Researcher: The target is an RHS repeat protein from Pseudomonadota, possibly a single domain of it.

Target sequence: MDDKYSYDDYYLSYSGARLPLNMVNRLTAEDIHNRNTFFGVNRDEDGRIVLIHKRVYGAIELSHSYSYDAAGRLAGAEIIGADEDGRRLEFGSDGSIISDEEFEPDG

Starting nanobody, numbered sequentially along the chain: QVQLQESGGGLVQAGGSLRLSCAASGSISRILEMTWYRQAPGKQREWVATMNYIGRINYASSVEGRFTLSRDNAKNTVYLQMNSLKPEDTAVYYCNLETIRGEYWGQGTQVTVSS

Modeller: All structures and binding effects here are computed estimates that still need experimental confirmation.

Researcher: If we swap in I100Y in the nanobody's CDR3, does its hold on the target change?

Modeller: Yes, it is predicted to hold far less well. I100 nestles against target I60, E61, I80, G81 and A82, whereas the tyrosine variant has no reliable pose. The ring is probably too bulky for this spot.

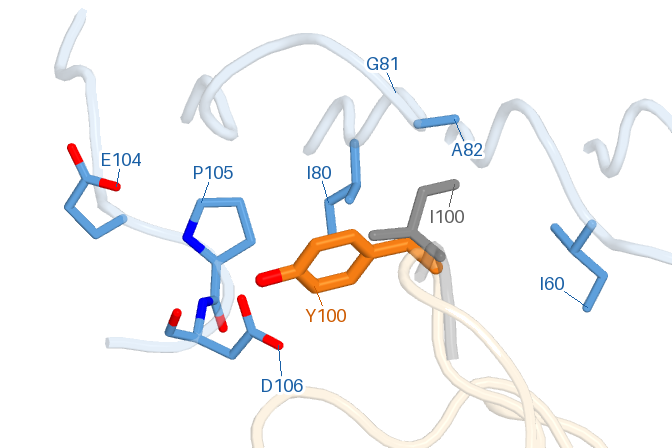
I100Y near target I60, I80, G81 and A82, with the old side chain gray, the new one orange and target residues blue. Each close-up shows one of several predicted models, with close polar atoms joined by dashes; the discussion ignores those that don't recur across predictions.

Researcher: What consequence does R101Q, also in CDR3, have?

Modeller: Predicted binding becomes stronger. R101 forms a salt bridge with target D106, while glutamine has no lasting contact. Binder Y53 gains packing on target L51, but other polar links go, so the contacts don't explain the gain. R101Q becomes the current lead.

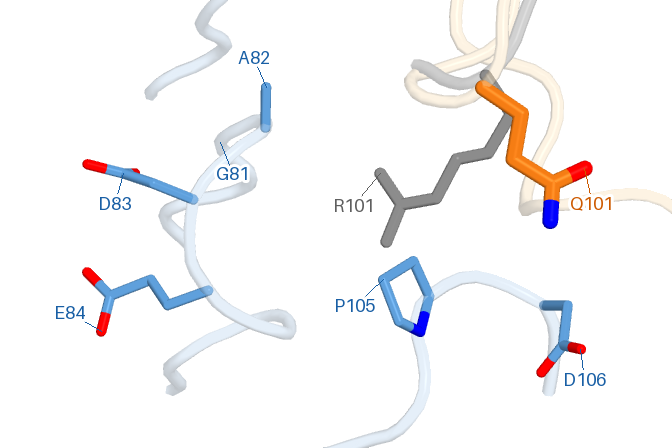
R101Q with target P105 and D106.

Researcher: Does Y53Q, in CDR2, push affinity up or down?

Modeller: Up, by a large predicted margin. Tyrosine lies against target L51 and S65 and hydrogen-bonds to E78. Glutamine keeps the L51 contact and hydrogen-bonds to H53 and S63 instead, suggesting that a slim amide suits these polar strand residues. Y53Q joins the current lead.

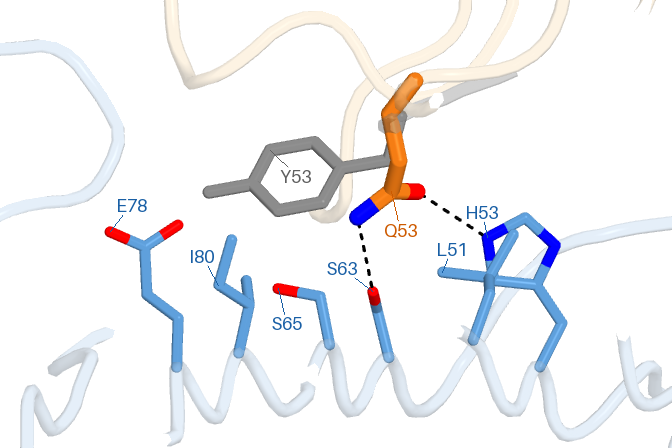
Y53Q with target L51, H53, S63, S65 and E78.

Researcher: Is S27K, in CDR1, an improvement over the current lead?

Modeller: No, it's predicted to be on par. Serine and lysine both just graze target D106, so the added charge forms no salt bridge. We keep serine.

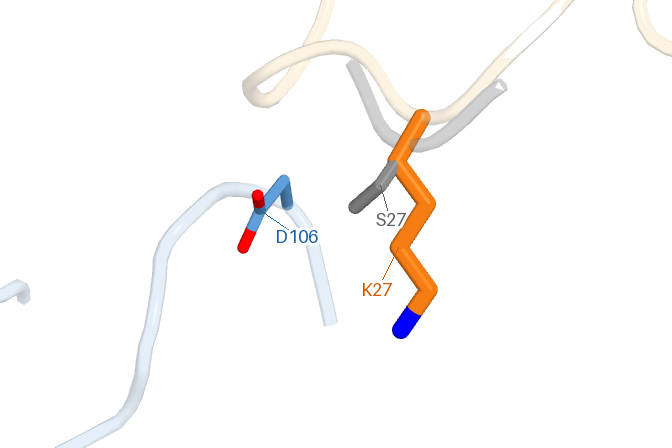
S27K with target D106.

Researcher: With E98W in CDR3, does the binder hold on any differently?

Modeller: Not really, in the prediction. Glutamate touches target I60 and hydrogen-bonds to its backbone, while tryptophan rests on G58 and A59. Binder Q101 gains a hydrogen bond to target D106, and binder E33 loses its salt bridge to target K4. These trades may cancel, and E98 stays.

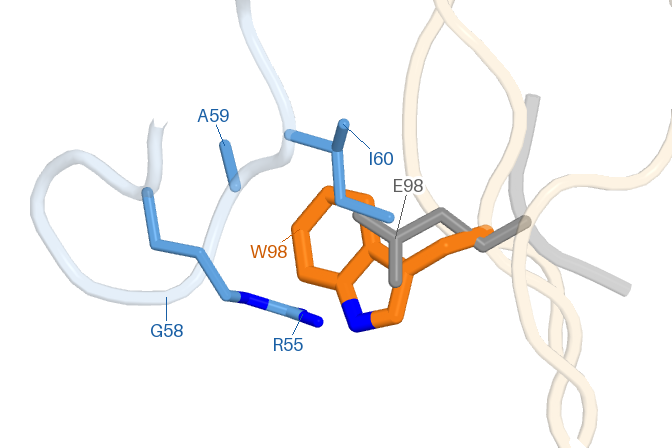
E98W with target G58, A59 and I60.

Researcher: What does N58L, in CDR2, do to binding?

Modeller: Modelled binding becomes weaker. Asparagine hydrogen-bonds to the backbone of target D3 and Y5 and touches S6. Leucine keeps only the S6 contact, probably because its side chain cannot hydrogen-bond, and binder E33 again loses target K4.

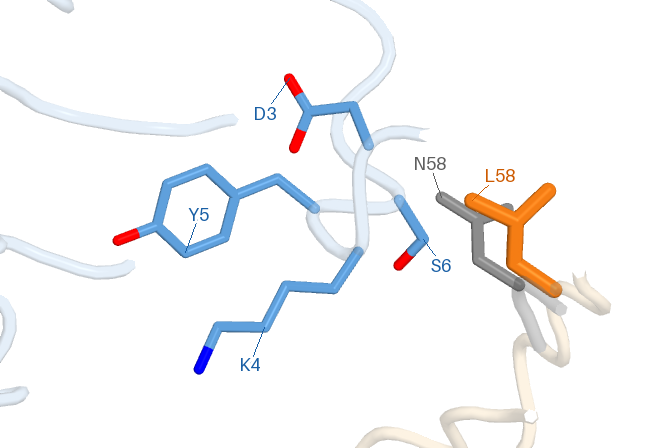
N58L with target D3, Y5 and S6.

Researcher: Which way does L32V, in CDR1, move affinity?

Modeller: Down, the predictions say. Leucine spans target I60 and S63, but the shorter valine reaches only I60. Binder I100 also loses touch with target E61, and a new hydrogen bond from binder Q53 to target S65 apparently doesn't compensate.

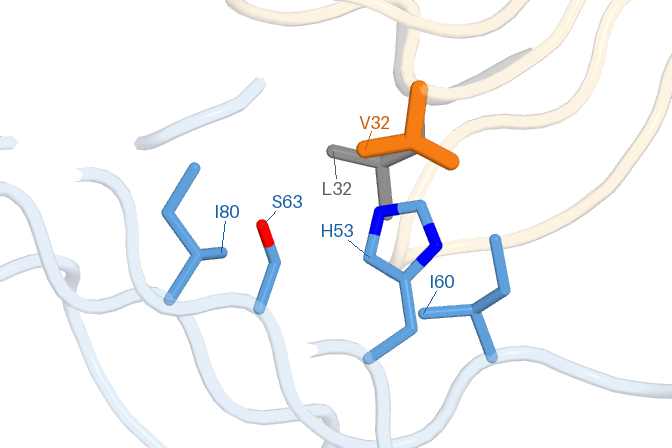
L32V with target I60 and S63.

Researcher: Does E33K, next door in CDR1, improve on the current lead?

Modeller: No, it's a large predicted step backward. E33 forms salt bridges with target K4 and R55, which would presumably repel a lysine. The pose shifts, K33 merely brushes the target's tail at P105, D106 and G107, and binder W47, N52 and I54 each lose contact with a partner.

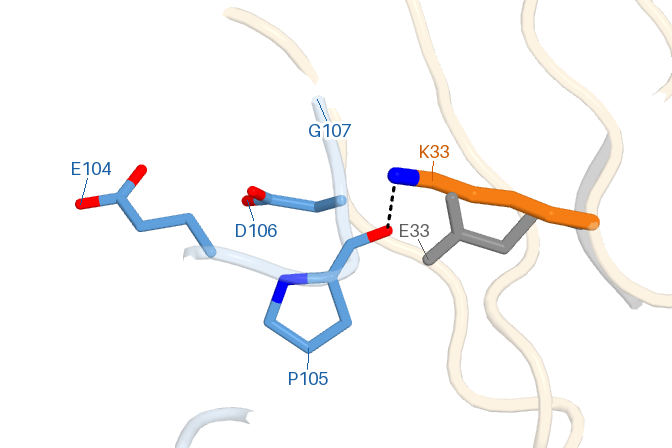
E33K with target P105, D106 and G107, the designs superimposed.

Researcher: If we swap in L32I, does the hold change?

Modeller: Yes, the modelled hold is far weaker. Leucine's packing on target I60 and S63 gives way to no stable contact. Isoleucine is the same size but, like valine, branches close to the backbone, so shape seems to matter beyond hydrophobicity.

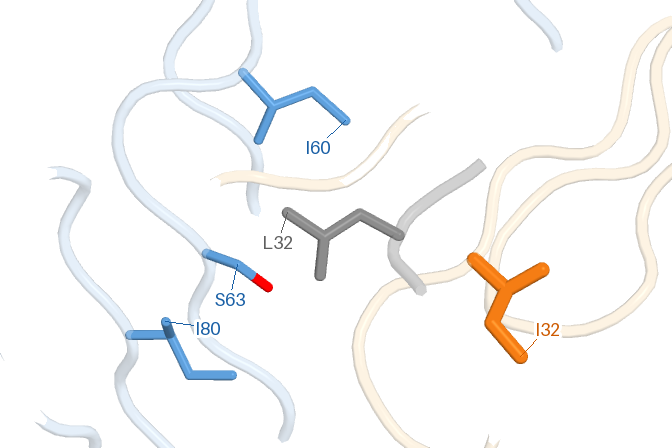
L32I with target I60, S63 and I80.

Researcher: What consequence does S27H have?

Modeller: Essentially none is predicted. Serine skims target D106, and histidine skims D106 and G107. This position seems too peripheral to matter much, so serine stays.

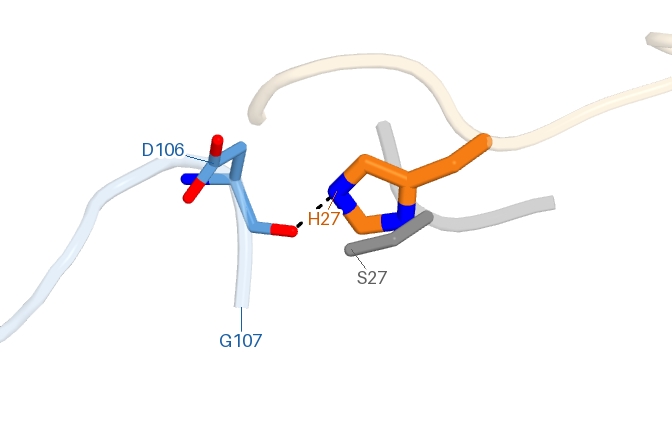
S27H with target D106 and G107.

Researcher: I'd welcome your opinion on whether R30W, in CDR1, raises or lowers affinity.

Modeller: It lowers predicted affinity sharply. Arginine forms a salt bridge with target E78, leans on I80 and P105, and shares a backbone hydrogen bond with P105. The variant takes a different pose, with tryptophan on target S67, Y68, D69 and A75. Arginine likely anchors the original pose, despite the like charge of target R88 nearby.

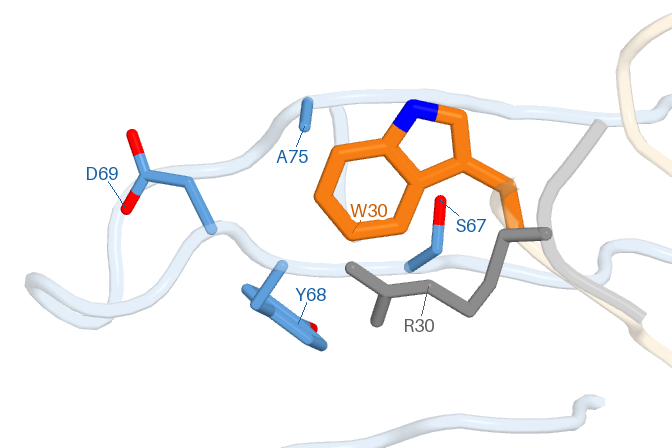
R30W with target S67, Y68, D69 and A75, the designs superimposed.

Researcher: Is R56G, in CDR2, an improvement?

Modeller: No, it's predicted to be far worse. Arginine pairs with the charge of target D8, lies against N42 and hydrogen-bonds to the backbone of R43. With glycine, no dependable pose emerges, plausibly because it has no side chain to make those contacts and may loosen the loop.

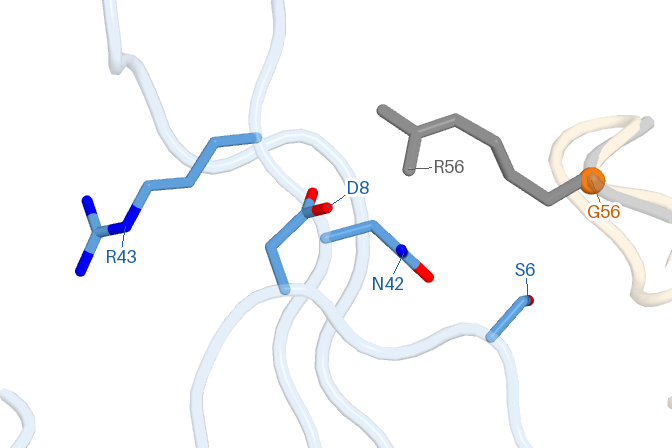
R56G with target D8, N42 and R43, the designs superimposed.

Researcher: Does the binder hold on differently with T50D, in CDR2?

Modeller: Yes, it is expected to hold far more weakly. Threonine only grazes target K4, yet aspartate leaves the pose uncertain. So light a contact doesn't explain this, though a charge may be costly in a partly buried position.

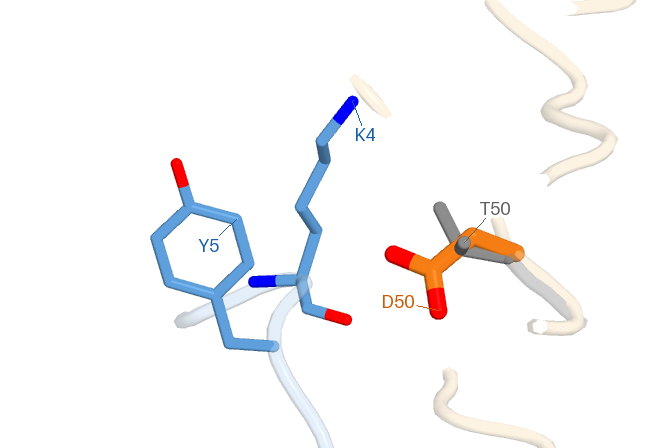
T50D with target K4 and Y5, the designs superimposed.

Researcher: What effect does N58P have on binding?

Modeller: Computed binding becomes weaker. Like leucine, proline touches target S6 but lacks asparagine's hydrogen bonds to the D3 and Y5 backbone, which again looks costly. Binder L32 also loses target S63, and binder E33 loses target K4.

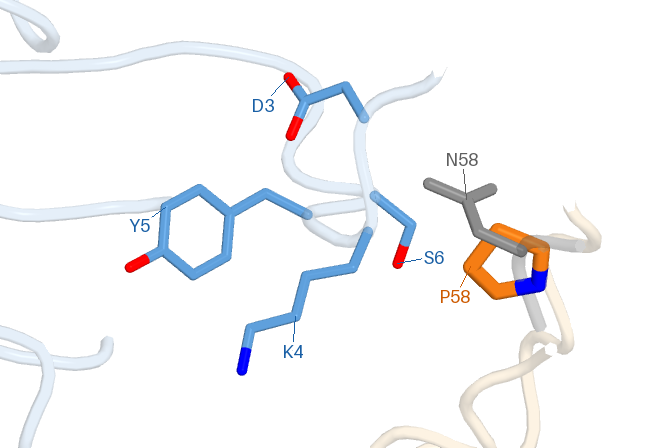
N58P with target D3, Y5 and S6.

Researcher: And does N58K push affinity up or down?

Modeller: Up, as modelled. Lysine gives up the target S6 contact but keeps the hydrogen bonds to the D3 and Y5 backbone, and adds packing and a salt bridge with D3. Binder E98 gains a salt bridge to target K4, while binder N52 loses its bond to target S6. Keeping the backbone bonds while matching the local charge probably explains the gain. N58K joins the current lead.

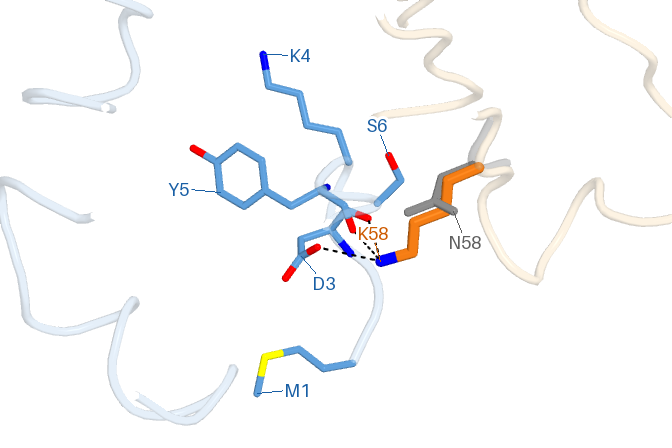
N58K with target D3, K4, Y5 and S6.

Researcher: Is I100N an improvement over the current lead?

Modeller: No, it's a predicted step backward. Of isoleucine's broad packing, asparagine retains only target I80, though it adds a backbone hydrogen bond with D83. Binder E98 also loses its salt bridges to target K4 and R55. Taken with tyrosine, this suggests the site prefers a compact, nonpolar side chain.

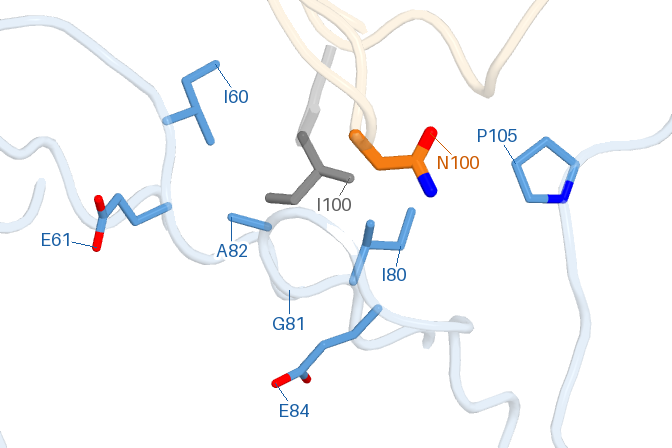
I100N with target I60, E61, I80, G81 and A82.

Researcher: Which design comes out best overall?

Modeller: The one carrying Y53Q, N58K and R101Q. It is predicted to bind far better than the start, with a confidently modelled interface.

Its sequence: QVQLQESGGGLVQAGGSLRLSCAASGSISRILEMTWYRQAPGKQREWVATMNQIGRIKYASSVEGRFTLSRDNAKNTVYLQMNSLKPEDTAVYYCNLETIQGEYWGQGTQVTVSS

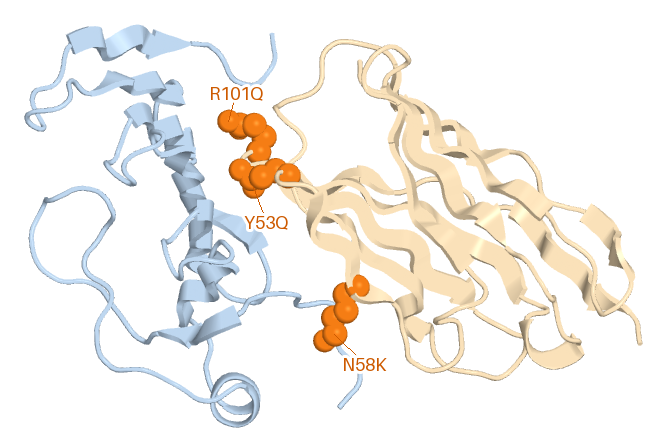
The final complex, with the target pale blue, the binder pale orange and side chains that differ from the start as orange spheres.

Researcher: What does this target want from a binder?

Modeller: The predictions favor well-fitted aliphatic side chains surrounded by matched charges. Binder L32 and I100 cover the patch around target I60. For charge pairing, they favor binder R30 facing target E78, E33 facing K4 and R55, R56 facing D8, and K58 facing D3 while bonding to the nearby backbone. Glutamine is favored at binder 53, where it hydrogen-bonds to target H53 and S63, and over arginine at 101, for unclear reasons. Binder 27 tolerates lysine or histidine, and 98 tolerates tryptophan, without gain.

On the binder, the predictions argue against valine or isoleucine at 32, tyrosine or asparagine at 100, and leucine or proline at 58. They also warn against reversing the charge at 33, putting aspartate at 50, or giving up the arginines at 30 and 56.